# Fitting a nanobody to a DUF4258 protein

The surface this nanobody covers combines a positively charged helix, a partly hydrophobic sheet and the C-terminal tail of its target, a DUF4258 domain-containing protein from unclassified Elusimicrobiota.

Target sequence: MVVTYTKHCEIRIKQRNLKKSYIEQTVLKPDKTIDSFGKRKLAQKKLFDKTLEVVFIQENNDFIIITAYWLTEVKE

Starting nanobody: QVQLQESGGGLVQAGGSLRLSCAASGRTFSSLNIGWFRQAPGKEREFVAAVRVSSGSTYYADSVKGRFTISRDNAKNTVFLQMNSLKPEDTAVYYCAGQDGGYPLSIDDLYDYWGKGTQVTVSS

Co-folded model of the target and the binder:
Amino acid sequence: MVVTYTKHCEIRIKQRNLKKSYIEQTVLKPDKTIDSFGKRKLAQKKLFDKTLEVVFIQENNDFIIITAYWLTEVKE
Amino acid sequence: QVQLQESGGGLVQAGGSLRLSCAASGRTFSSLNIGWFRQAPGKEREFVAAVRVSSGSTYYADSVKGRFTISRDNAKNTVFLQMNSLKPEDTAVYYCAGQDGGYPLSIDDLYDYWGKGTQVTVSS
């Protein structure tokens, strides 16, 4: 199992003060997973009193992280 | 696929107004979310405003609330950004972007369709 972050994704993670450990917990043990366009999936997990959403692609046992954000901190 | 074309940029004095247009071609306009992002020299691209075309729901960055209005014309497959009370800080290249639904509107990583950008310059 390999979790891959692009350089772009790593910049966004730092800007949002997210830890990779939170992202990895979310994709490996999500509270909810949603299929999306193309090969993209959304994983959601409540961490603390916030919900983290991770957008990723799963290829076999490997995860490619597209982006992540706290749902309560983005405009809907 | 979806193609997006911005227009309406230019030079304007502080306190003035401009209206940007984003014309969409290709797939069904009604299923898109359309957002505006801007990038000033030396700064990272930032969210400005977006609309969920299906519902008409609109969202704005705090820095533009009360001054900018996003709207849509479904008959013309076009989204507009009305920019009033412009400030020199609004100077940037403005990009129209499109996203298939189901995502938060303020996350630029989740927009797959991008226009070429249009320059807005606000002189003091």

Numbering is sequential along each chain, with no antibody scheme. Every structure and binding effect here is a model's presumably reasonable guess, and nothing has been measured. Each round modifies the working design, the best one so far, and all substitutions are in the binder.

## Round 1

In CDR3, I107 packs against target Y69 and V74. What does I107V do?

It is predicted to impair binding, and no reliable pose emerges. A shorter side chain may cover this hydrophobic patch less well, at least in the starting loop.

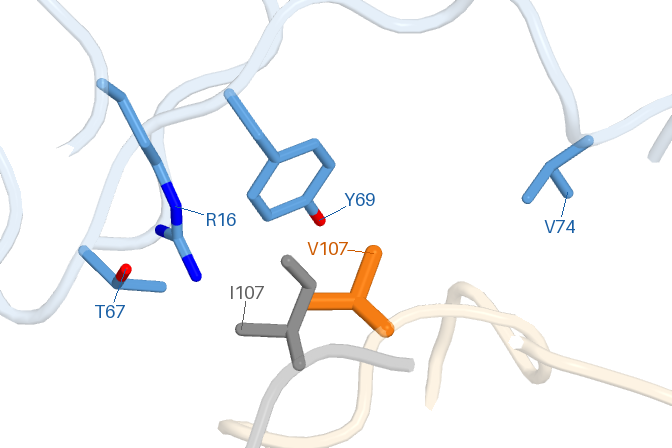
I107V beside target Y69 and V74, with the old side chain gray, the new one orange and the target blue. Dashes in these pictures mark polar contacts in a single prediction; only those that persist from model to model count as bonds in the text.

## Round 2

CDR2's Y59 rests on target K75 and E76. In CDR3, Y103 contacts target S36 and L42, S106 grazes the tail, and D109 forms a salt bridge with target R12. How do Y59Q, Y103R, S106R and D109K fare together?

The variant underperforms in silico and has no dependable pose. Lysine facing target R12 is a plausible, though unisolated, cause.

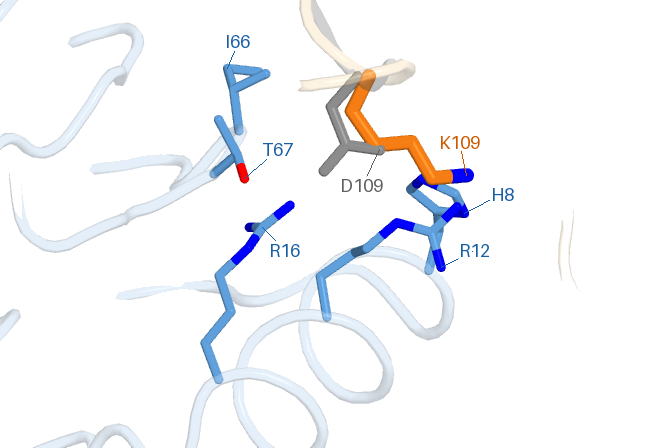
D109K near target H8, R12 and T67.

## Round 3

Y59 lies against the target's tail, and CDR3's P104 against target Y69 and V74. What follows from Y59E with P104D?

Binding is predicted to weaken, with the pose uncertain. The added acids may be repelled by target E53 and E76.

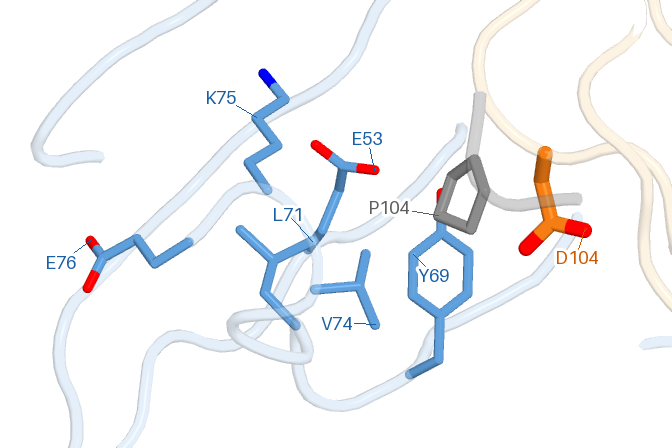
P104D near target E53, Y69 and V74.

## Round 4

CDR2's R52 pairs with target E76, Y59 meets the tail, and Y103 and P104 contact the sheet. What about R52H, Y59R, Y103W and P104Y?

This is a poorer predicted binder that cannot be placed reliably. A lost charge pair or crowding by larger rings could be responsible.

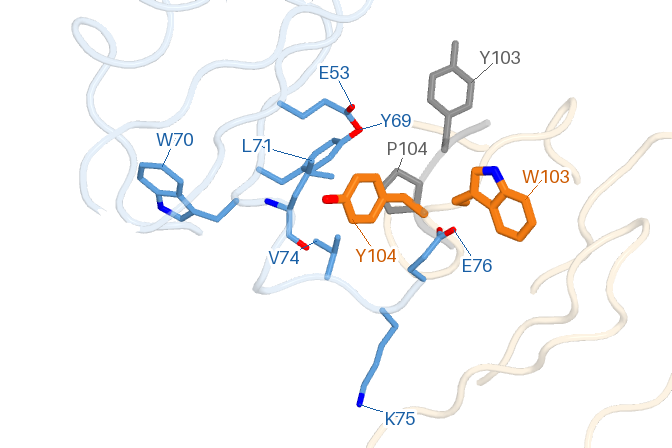
P104Y and Y103W with target E53, Y69 and V74.

## Round 5

CDR3's G101 brushes target F37, while D109 hydrogen-bonds to target H8 and T67 and pairs with R12. What do G101A and D109F do?

They are predicted to impair binding, leaving no clear pose. Phenylalanine cannot supply those polar interactions, which may explain the result.

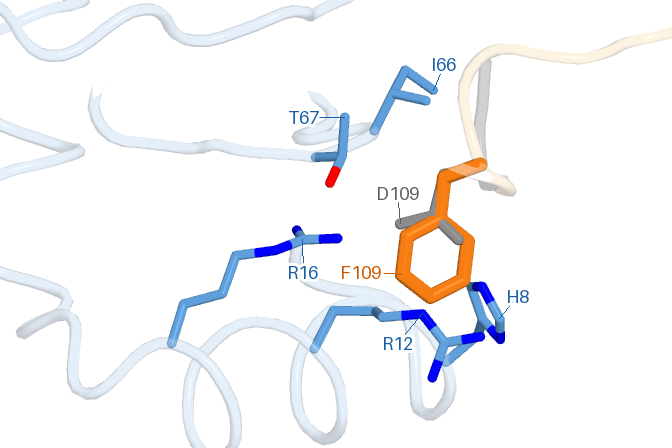
D109F near target H8, R12 and T67.

## Round 6

R52 bridges to target E76, and S106 only skims target V74 and K75. How does R52Y with S106L compare?

It underperforms in silico, without a trustworthy pose. Losing the positive charge near target E76 is one possible reason.

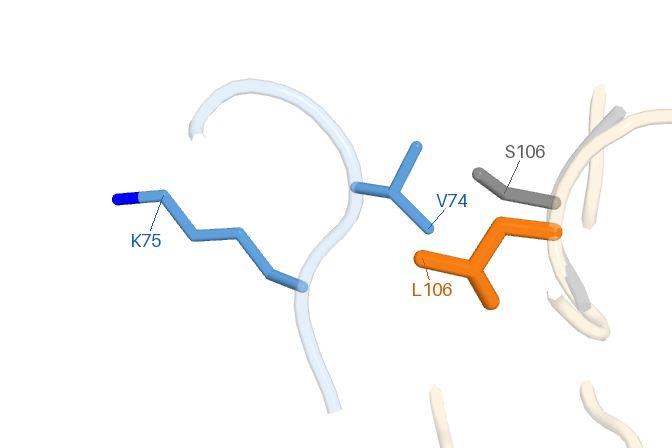
S106L beside target V74 and K75.

## Round 7

Within CDR3, G101 grazes target F37, P104 sits on target Y69 and V74, L105 has no lasting contact, and D108 pairs with target R12. What comes of G101M, P104R, L105K and D108E?

The variant is predicted to bind more tightly and becomes the working design. R104 forms a salt bridge with target E53 and packs along Y69, L71, V74 and E76. K105 makes a backbone hydrogen bond to target E76, E108 keeps the R12 pairing, and M101 makes no steady contact. Although R52 loses its salt bridge, positive charge probably suits this acidic region. No single substitution can be credited.

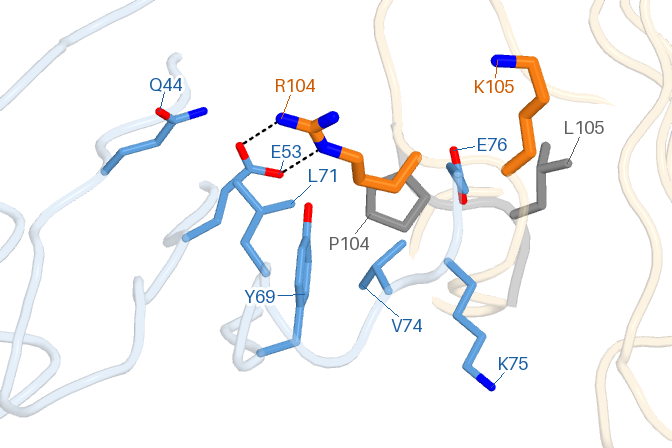
P104R and L105K with target E53, V74 and E76.

## Round 8

F29 in CDR1 and M101 have no steady target contacts, while K105 and S106 hydrogen-bond to target E76. What is the effect of F29I, M101G, K105L and S106N?

The set is predicted to impair binding. L105 loses touch with the target, N106 merely packs on target V74, and I107 slips off that residue. The missing bonds to the tail probably matter.

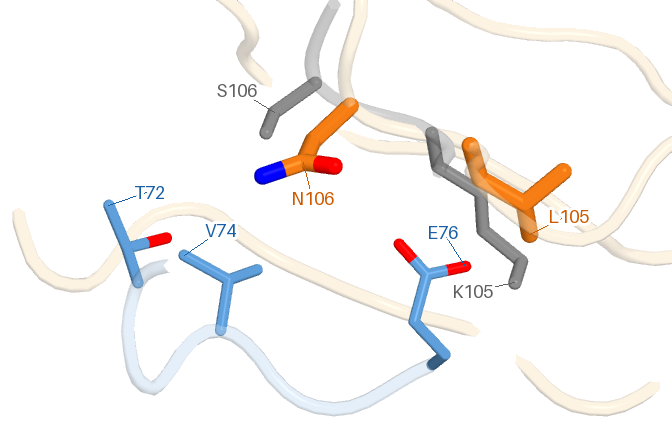
S106N and K105L near target V74 and E76.

## Round 9

R104 pairs with target E53, E108 with target R12, and D109 with target R12 and R16. How do R104Y, E108D and D109G perform?

They give a far poorer predicted binder with no settled pose. Removing charges at 104 and 109 probably weakens the hold on sheet and helix alike.

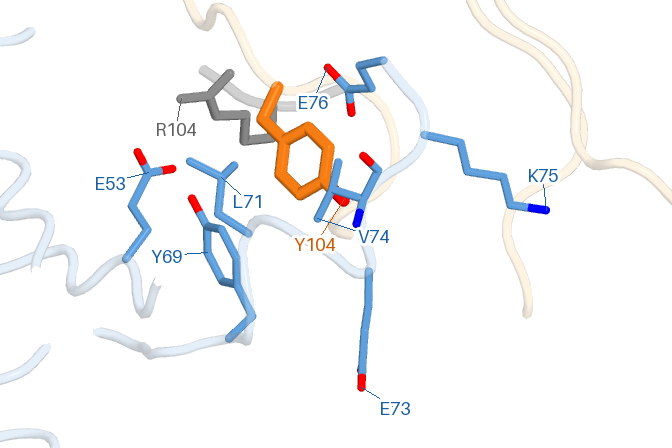
R104Y near target E53, Y69 and L71.

## Round 10

Y59 packs on target E76, and Y103 hydrogen-bonds to target S36 while touching L42. What happens with Y59H and Y103F?

The pair outperforms in silico and is carried forward. H59 hydrogen-bonds to the backbone of target K75, F103 adds packing on target I34, and binder L110 reaches target L42. These gains may outweigh the lost S36 hydrogen bond and the salt bridges given up by binder D62 and D112.

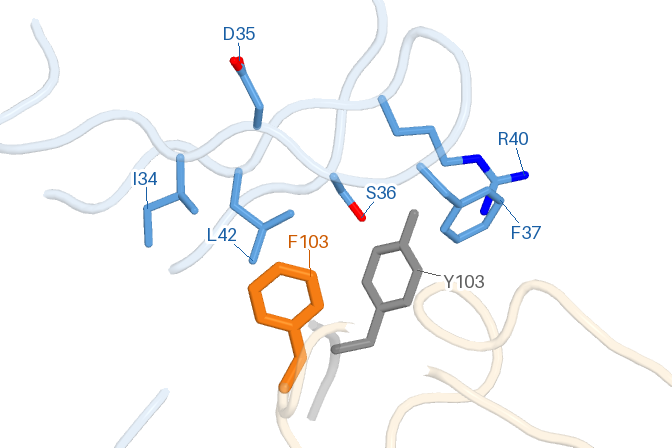
Y103F among target I34, S36 and L42.

## Round 11

CDR3's G102 makes no lasting target contact. Does G102T change anything?

It is predicted to improve binding and is kept. T102 only brushes target I34, but binder R52 regains its salt bridge to target E76 and S57 hydrogen-bonds there. F103 leaves target I34 and S36, and H59 loses its bond to K75. The benefit may be indirect, with threonine restricting the loop's shape.

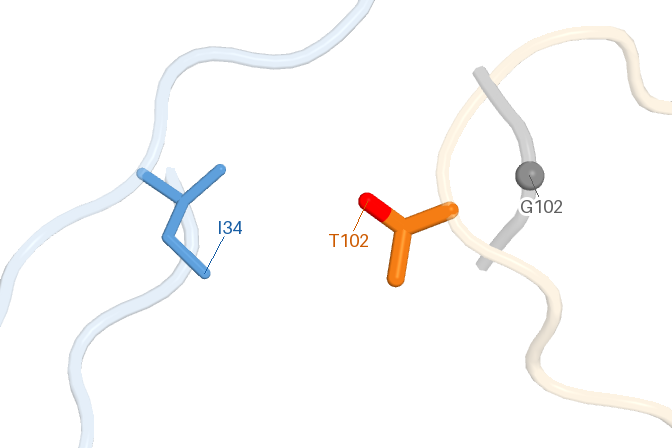
G102T beside target I34.

## Round 12

Q99, early in CDR3, has no steady target contact. What does Q99S do?

The variant is predicted to bind much more weakly. S99 makes no steady contact either, yet the pose shifts: framework E44 and R45 lose their helix contacts, and R52 stops packing on target E76. Direct contacts at 99 do not explain this.

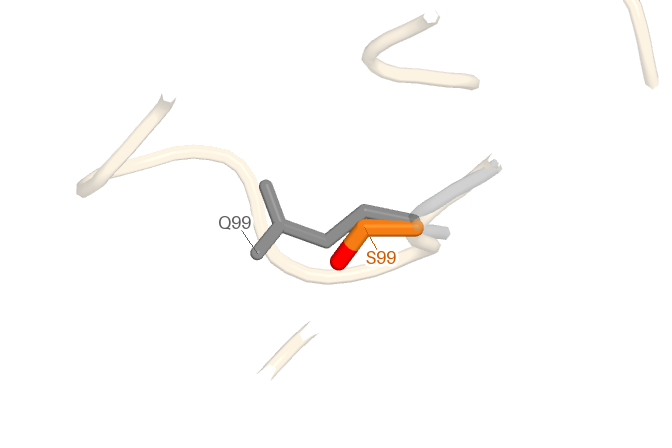
Q99S, with no target residue close enough to draw.

## Round 13

H59 now hydrogen-bonds to target E76 and packs against it. How does H59N fare?

It is a much poorer predicted binder. N59 hardly reaches the tail, and binder R52 and S57 also release target E76. A ring at 59, as in tyrosine or histidine, may help support the tail.

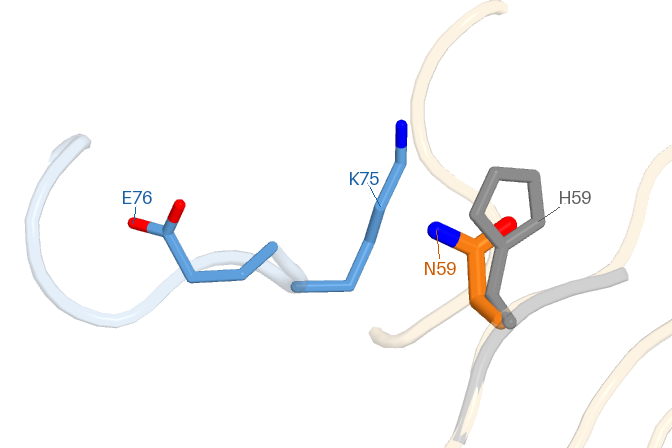
H59N beside target K75 and E76.

## Round 14

R104 pairs with target E53, K105 bonds backbone to backbone with target V74, and CDR3's Y111 grazes target F37. What about R104L, K105R and Y111H?

The variant underperforms badly in silico, with no reliable pose. Leucine's inability to pair with target E53 is a likely contributor.

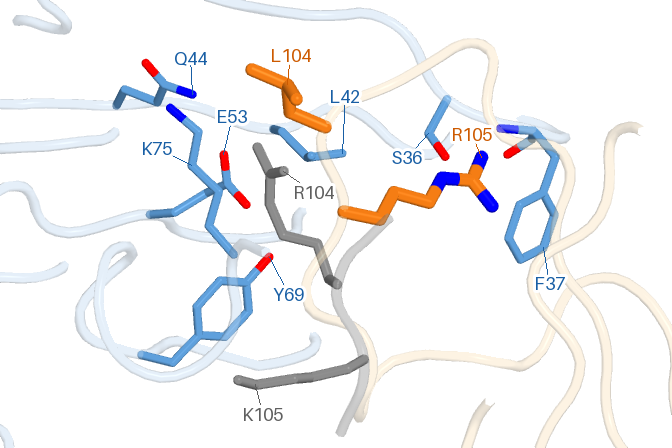
R104L and K105R with target L42, E53 and Y69.

## Round 15

Q99 has no steady contact, M101 skims target D35, and I107 packs on target Y69 and V74. What results from combining Q99S, M101G and I107V?

The combination is a better predicted binder and becomes the working design. V107 keeps the same partners, while S99 and G101 make no steady contact. Q99S and I107V each did worse alone in earlier designs, so their effects seem to depend on the surrounding loop. The contacts do not explain the gain.

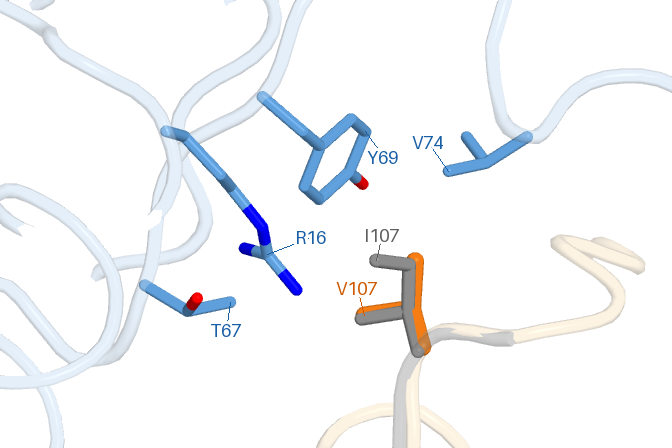
I107V with target Y69 and V74.

## Round 16

R52 pairs with target E76 and R104 with target E53. T102 now rests on target L42, and D109 hydrogen-bonds to target H8 and R40. How do R52K, T102D, R104K and D109P fare?

They are predicted to impair binding severely, and the pose is unresolved. Proline may distort the loop, or aspartate may sit poorly against target L42.

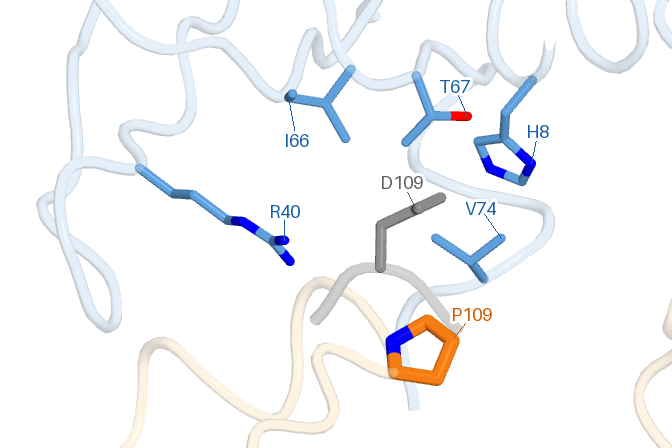
D109P near target H8, R40 and T67.

## Round 17

R104 engages target E53, L71 and V74, and K105 also holds V74. What do R104Y and K105D do?

Predicted binding is far weaker, with no convincing pose. The loop loses its partner for target E53 and gains an acid near the acidic tail, both probably unfavorable.

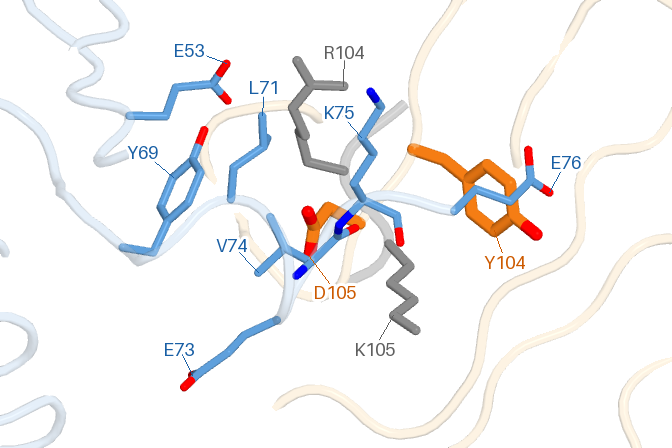
R104Y and K105D near target E53, V74 and E76.

## Round 18

R52 pairs with target E76, E108 contacts target H8 and R12, and CDR3's L110 packs on target L42 and V55. What follows from R52Y, E108D and L110V?

This is a far poorer predicted binder whose placement is uncertain. The E76 salt bridge cannot form, and the shorter side chains may fall short of their partners.

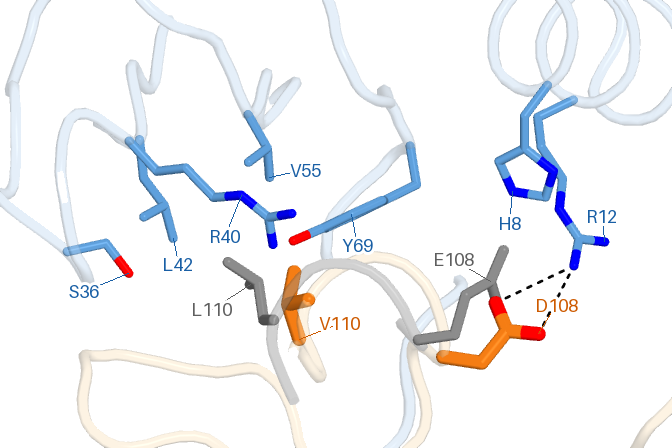
L110V and E108D with target H8, R12, L42 and V55.

## The overall best design

The round 15 design is the best, with a confidently modelled interface and much tighter predicted binding than the start. It carries Y59H, Q99S, G102T, Y103F, P104R, L105K, I107V and D108E.

Final nanobody: QVQLQESGGGLVQAGGSLRLSCAASGRTFSSLNIGWFRQAPGKEREFVAAVRVSSGSTHYADSVKGRFTISRDNAKNTVFLQMNSLKPEDTAVYYCAGSDGTFRKSVEDLYDYWGKGTQVTVSS

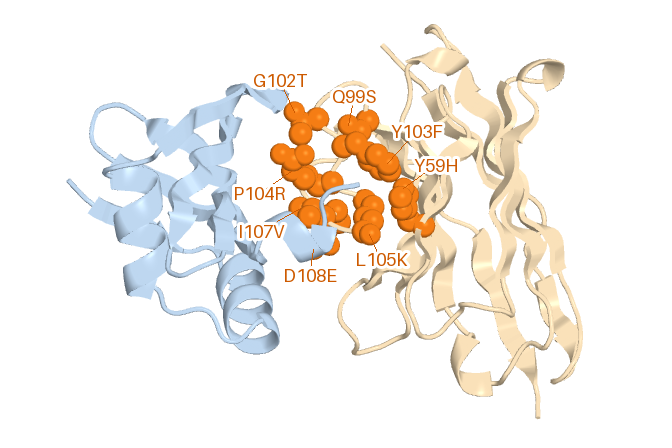
The final complex, with the target pale blue, the binder pale orange and side chains that differ from the start as orange spheres.

## What this target wants

The predictions favor a CDR3 that matches the charge on each side of the site. Acidic binder residues at 108 and 109 face the helix around target H8 and R12, while arginine at 104 pairs with target E53. Between them, hydrophobic side chains at 107 and 110 cover target Y69, V74, L42 and V55, with threonine at 102 also resting on L42.

At the tail, the models favor lysine at 105, whose backbone bonds to target V74, and binder R52, S57, H59 and F103 gathered around target E76.

They argue against asparagine at 59 and, less directly because the substitutions came in groups, against replacing R52, R104 or D109 or adding acids near the tail. Changes at 99 and 107 are best judged with the whole loop, since their predicted effects vary with context.